Client: Which surface of the target does this binder cover?

Consultant: It lies across a group of helices and neighboring loops on large ribosomal subunit protein uL13 from the Parcubacteria group. All structures and outcomes here are computed predictions, not experimental measurements.

Client: The target sequence is: MKNETKKEVIRIDAKNKTLGRLATEIALVLQGKNRPDYAPNKEPNNVVIISNAKRMKITGNKMEDKTYFRHSGYIGNDKHIPMSKIFEKNPGDILRYAVNGMLPKNRLRAKHMKRLKFD

The starting design, a 90-residue minibinder, is: PEFEELLANYSEDVAPRIRTLMLIAVHDLDASGEQQDRIMEKFIEALRAGKVSRDEMRELLREIYADMGEELTPEEMEPLNMVIDNLDNQ

Predicted structure:
Amino acid sequence: MKNETKKEVIRIDAKNKTLGRLATEIALVLQGKNRPDYAPNKEPNNVVIISNAKRMKITGNKMEDKTYFRHSGYIGNDKHIPMSKIFEKNPGDILRYAVNGMLPKNRLRAKHMKRLKFD
Amino acid sequence: PEFEELLANYSEDVAPRIRTLMLIAVHDLDASGEQQDRIMEKFIEALRAGKVSRDEMRELLREIYADMGEELTPEEMEPLNMVIDNLDNQ
């Protein structure tokens, strides 16, 4: 069932959520699979805004608050970023990579990723 | 940079999924620099061997988690399976 209101804003708080579960949730919402009017070729009219990305939870039996920014290195001028440097980037970039890998390969994937925002 | 070079040999469907699996594992295990290198090496070996099927990736992830002293919980497996299930016939 589609909402009559355009541009549904969906806010997801990343605090204490694992990367995998958070990315799964984001991918499902971006695709509109959480709604009864889901269609594979239909671009949902929503925006997903993520807060507290620095506070993502580490799973397992470990109860530590961890961030990806142990040391904020200079990243903006690198044209080629090795995978080891991805772990030093902001959590938004890490989430974008994770969500992109969960979305089906189709023309809507890029459009879905454009509706993912970070505050 | 060897991980990304090897991924470049895979399709735009498979490569992002392998990257996502690697990122989830590193994050779930709270991997240090040395532990990150070990995880990366296991993925690199799999990529060089072309071992990127559903079963091969599940086995790789079980091996990675066991090496870090962890068992994959159903909670941890759910996101991994979401990614892995899309690897079939790709």

What does Arg17Ile do? The binder's Arg17, in helix 2, hydrogen bonds to the backbone of target Gly101 and Leu103.

Consultant: That variant comes out behind in the prediction, so the starting design remains the running best. Isoleucine finds no lasting contact, probably because a short, uncharged side chain offers nothing to backbone carbonyls.

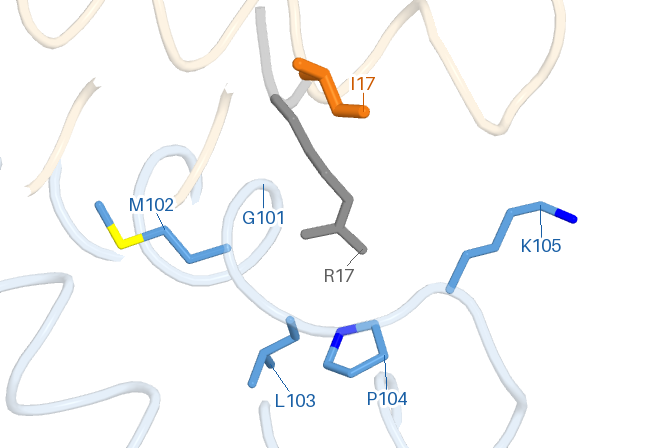
Arg17Ile near target Gly101 and Leu103, with the old side chain gray, the new one orange and target residues blue. Each close-up shows one of several predicted models, with close polar atoms joined by dashes; the text counts only contacts that most of the models share.

Client: What about Glu76Tyr in helix 5, where the glutamate only grazes target Thr59?

Consultant: It ranks about level. The binder shifts and the tyrosine has no regular partner, suggesting that this position contributes little.

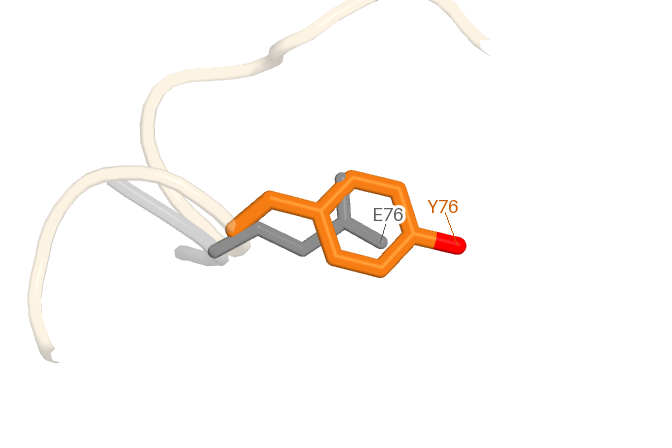
Glu76Tyr, with the old binder laid onto the new pose and no target residue near enough to draw.

Client: Next door, binder Glu75 rests against target Arg21 and forms a salt bridge with it. How does Glu75Gln fare?

Consultant: The edit is predicted to be harmless, though no gain. Glutamine lets go of Arg21, so the salt bridge looks dispensable, as ion pairs exposed to water often are.

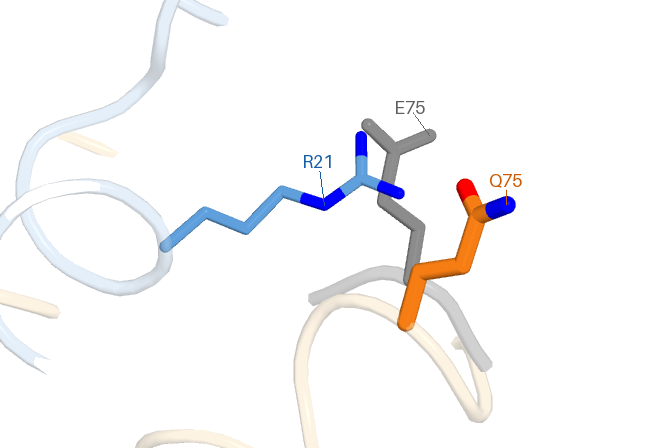
Glu75Gln beside target Arg21.

Client: In helix 2, His27 leans on target Leu19. What happens with His27Phe?

Consultant: The ranking hardly moves. In a shifted pose, phenylalanine meets target Leu19, Ile58, Phe69, Phe87 and Ile94. That hydrophobic company should suit the ring, so the contacts don't explain why no advantage follows.

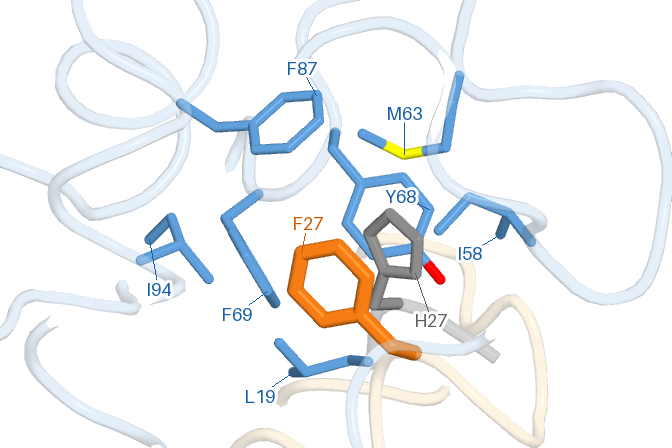
His27Phe among target Leu19, Ile58, Phe69, Phe87 and Ile94.

Client: And Asp13Gln, in the same helix? The aspartate lies against target Lys105.

Consultant: This variant ranks lower, and the binder cannot be placed reliably. Losing a negative charge beside a lysine is a plausible cause, but there are no trustworthy new contacts to inspect.

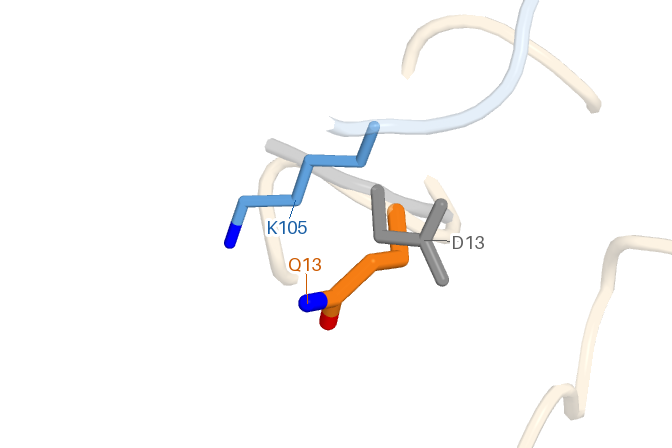
Asp13Gln near target Lys105, with the variant laid onto the earlier design's pose.

Client: Met82 in helix 5 touches target Thr24 and Leu28. What comes of Met82Pro?

Consultant: It is predicted to destabilize the complex, and no dependable arrangement emerges. Proline lacks both methionine's reach and the amide hydrogen that a helix uses, so packing and helix shape may both suffer.

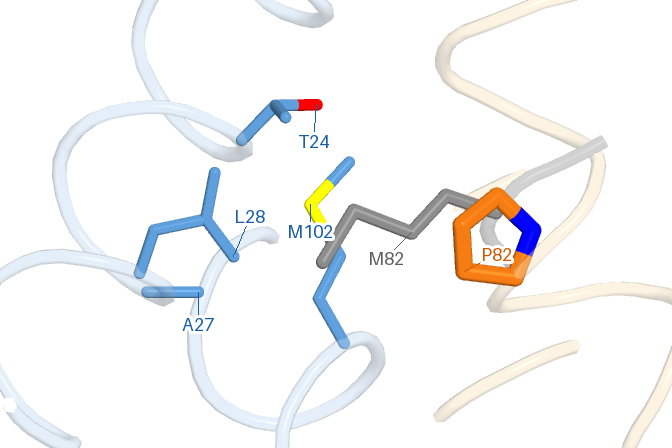
Met82Pro laid onto the earlier design's pose, near target Thr24, Leu28 and Met102.

Client: Back at binder Arg17, with its bonds to the backbone of target Gly101 and Leu103, what does Arg17Gln give?

Consultant: A variant that is inferior by the score. The pose moves, glutamine settles against target Lys105, and binder Asn86 takes over those backbone bonds. Polarity alone apparently cannot stand in for arginine.

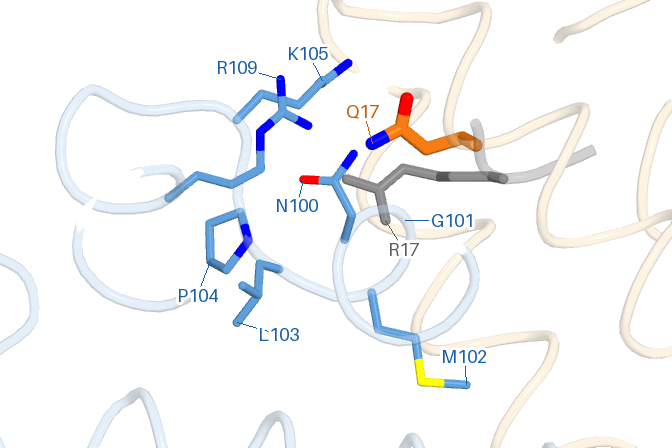
Arg17Gln with target Gly101, Leu103, Lys105 and Arg109.

Client: And if that same arginine is changed by Arg17Lys?

Consultant: The prediction is roughly a tie. The binder shifts, and lysine merely brushes target Gly101. Since isoleucine and glutamine both fall behind, a long, positively charged side chain may matter more here than the exact hydrogen bonds.

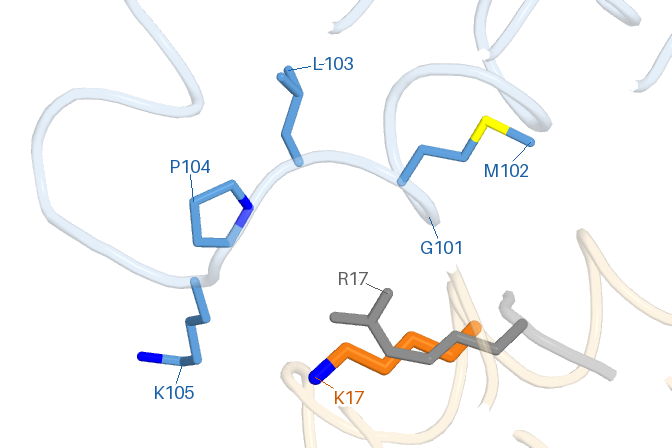
Arg17Lys alongside the target stretch from Gly101 to Lys105.

Client: How about Glu75His, again replacing the salt bridge partner of target Arg21?

Consultant: It is neither superior nor inferior by the score. Histidine lies against Arg21 and hydrogen bonds to it through its own backbone, while binder Glu78 also reaches that arginine. As with glutamine, the negative charge seems optional.

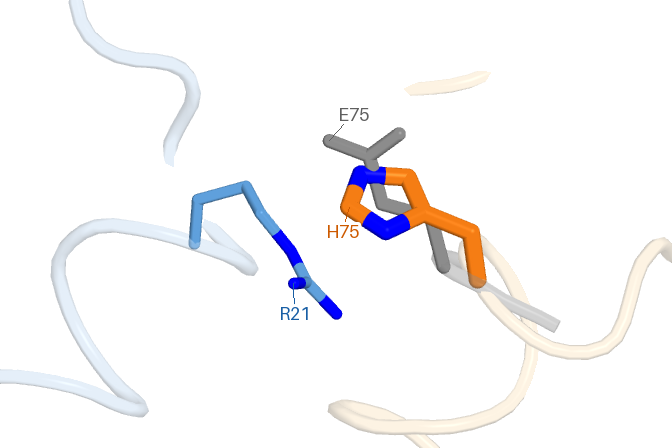
Glu75His beside target Arg21, with the old binder laid onto the new pose.

Client: Asp28 in helix 2 hydrogen bonds to target Thr59 through both backbone and side chain. What does Asp28Met do?

Consultant: It comes out far behind in the prediction, with no reliable placement of the binder. A short polar side chain may be needed here, perhaps to organize the end of the helix. The backbone bond alone is an unlikely explanation, because other variants lose it without penalty.

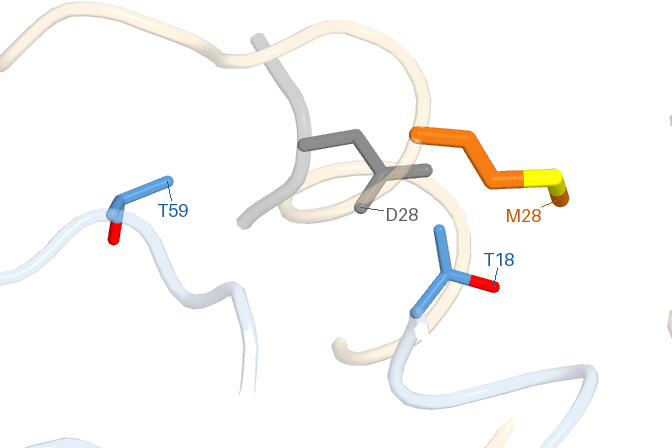
Asp28Met near target Thr18 and Thr59.

Client: Arg19, also in helix 2, rests on target Tyr97. How does Arg19Met compare?

Consultant: It ranks higher and becomes the running best. Methionine keeps Tyr97 and adds target Met83. The pose shifts too: binder Asp13 gains a salt bridge to target Arg109, binder Pro16 and Met22 reach target Tyr97 and Phe69 respectively, and binder Glu75 loses its salt bridge. The benefit could come from nonpolar packing, the new seating, or both.

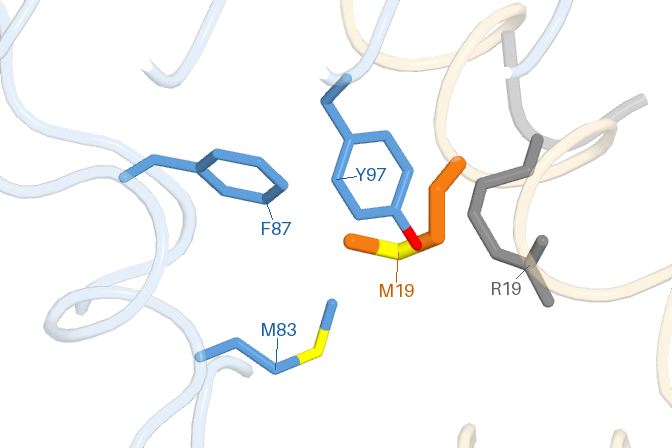
Arg19Met with target Met83, Phe87 and Tyr97.

Client: With Met19 carried forward, what about Glu4Lys? This helix 1 glutamate just skims target Ile75 and His80.

Consultant: The edit is predicted to be very harmful. Lysine holds no steady contact, the binder moves, and its Phe3 and Met19 both come away from target Met83. Reversing the charge may be unfavorable near a target so rich in lysine and arginine, though the faint original contacts don't explain so large a drop.

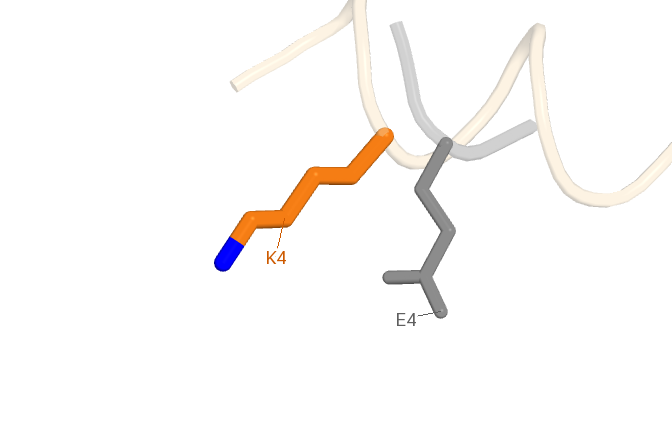
Glu4Lys, with the old binder laid onto the new pose and no target residue within drawing distance.

Client: Pro16 in helix 2 now touches target Tyr97. What follows from Pro16Lys?

Consultant: It is predicted to stabilize the complex, and joins Met19 in the running best. Lysine extends along target Tyr97, Asn100 and Gly101, although a few contacts elsewhere are lost. Its longer reach probably helps, and removing proline may also favor the helix.

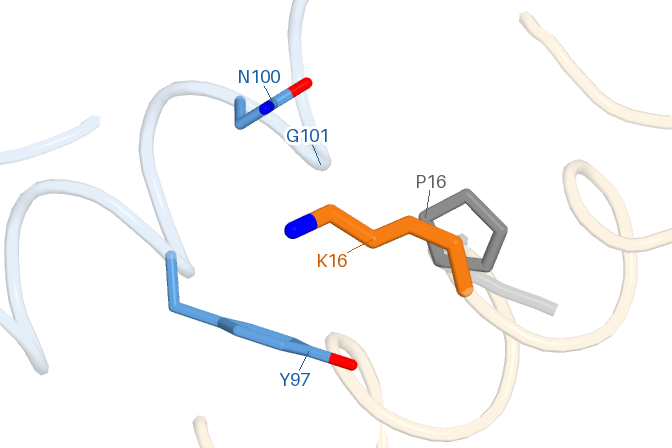
Pro16Lys next to target Tyr97, Asn100 and Gly101.

Client: Ser11 sits in a binder loop with no persistent target contact. What is the result of Ser11Gln?

Consultant: That one ranks lower. Glutamine finds no partner either, while binder Glu4 loses its packing against target Tyr74, and binder Lys16 against target Asn100. An indirect effect on loop shape is possible, but uncertain.

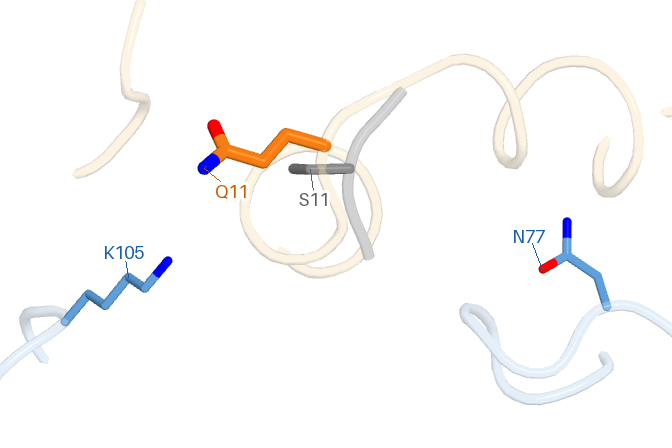
Ser11Gln near target Asn77 and Lys105.

Client: Binder Met19 contacts target Met83 and Tyr97. What if Met19Arg restores the original residue?

Consultant: It comes out about even, so methionine stays. Arginine lies against target Met83, Ile86 and Tyr97 and hydrogen bonds to the backbone of target Ile81. Methionine's earlier advantage thus seems to depend on context: in the design carrying Lys16, arginine's hydrocarbon stem may supply similar packing.

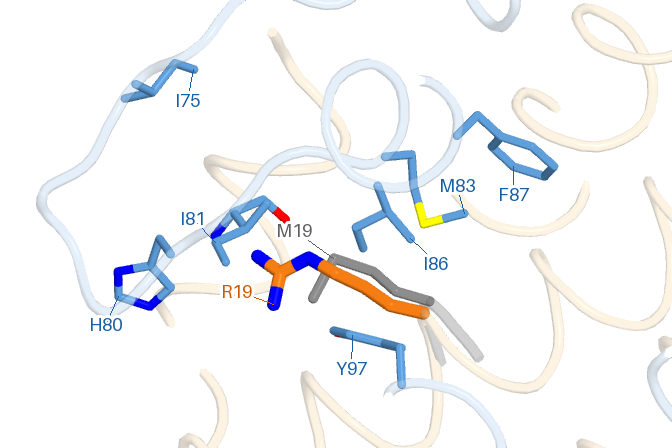
Met19Arg among target Ile81, Met83, Ile86 and Tyr97.

Client: In helix 3, Asp37 makes only glancing contact with target His71. How does Asp37Ala do?

Consultant: By the score, it is inferior to the running best. Alanine has no stable contact, and so small a change at the interface doesn't account for the result. The negative charge might help at longer range.

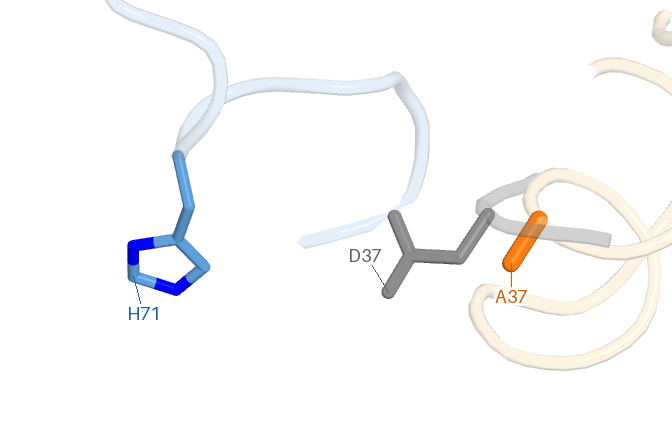
Asp37Ala beside target His71.

Client: Asp30, in a binder loop, touches target Thr59 and forms a salt bridge with target Lys66. What about Asp30Gly?

Consultant: The predicted effect is neutral, and the edit is not kept. Glycine only grazes target Thr59 and Gly60. However, binder Asp28 gains bonds to the backbone of target Leu19 and Gly20, and binder Asp37 pairs with target Arg70, which may offset the lost bridge.

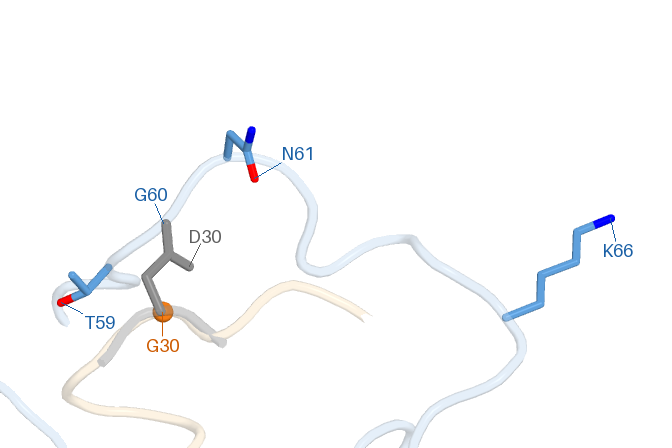
Asp30Gly with target Thr59, Gly60 and Lys66.

Client: In the running best, binder Glu4 lies against target Tyr74 and hydrogen bonds to its backbone. What does Glu4His change?

Consultant: It ranks much the same, so glutamate remains. Histidine sits against target Ile75 and His80, and binder Met19 gains target Ile86. An acid is apparently not required: mostly neutral histidine is tolerated where positive lysine, in the earlier background, is not.

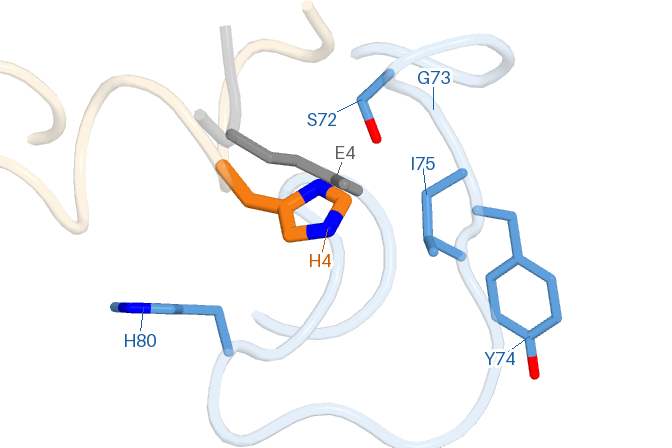
Glu4His near target Tyr74, Ile75 and His80.

Client: Which design is best overall?

Consultant: The one carrying Arg19Met and Pro16Lys. It ranks far higher than the start and has a confidently predicted interface. Its sequence is: PEFEELLANYSEDVAKRIMTLMLIAVHDLDASGEQQDRIMEKFIEALRAGKVSRDEMRELLREIYADMGEELTPEEMEPLNMVIDNLDNQ

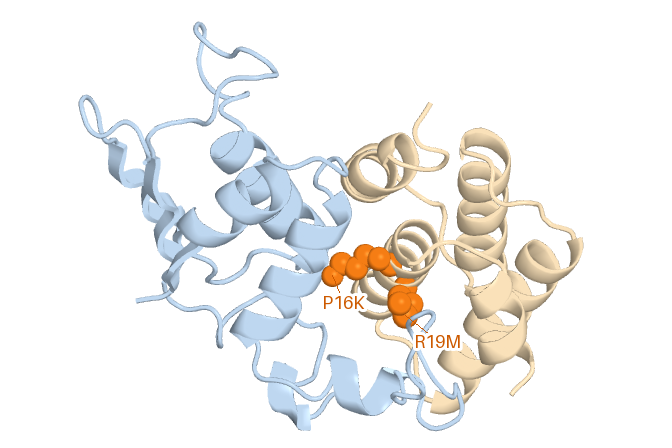
The whole final complex, with the target pale blue, the binder pale orange and the side chains changed by Arg19Met and Pro16Lys as orange spheres.

Client: So what does this target want from a binder?

Consultant: The predictions favor an interface built around helix 2. Binder Met19, Met22, Leu23, Val26 and His27 cover a largely hydrophobic surface that includes target Leu19, Tyr68, Phe69, Met83, Phe87 and Tyr97. Position 19 suits a long side chain that can pack, whether methionine or, alongside Lys16, arginine. Position 27 accepts either histidine or phenylalanine.

Near target Gly101, the predictions favor lysine over proline at binder position 16 and a long positive side chain at 17, with aspartate at 13 facing target Lys105 and Arg109. Helix 5 adds a second patch, where Met82 meets target Thr24, Leu28 and Met102. Binder Asp28, Asp37 and Ser11 also look worth keeping, though each rests on a single substitution and the reasons are less clear.

The changes to avoid are lysine at 4, methionine at 28, proline at 82, and the uncharged replacements tried at 13 and 17. Binder positions 30, 75 and 76 appear more forgiving, and neither an individual salt bridge nor a longer set of contacts guarantees stronger predicted binding.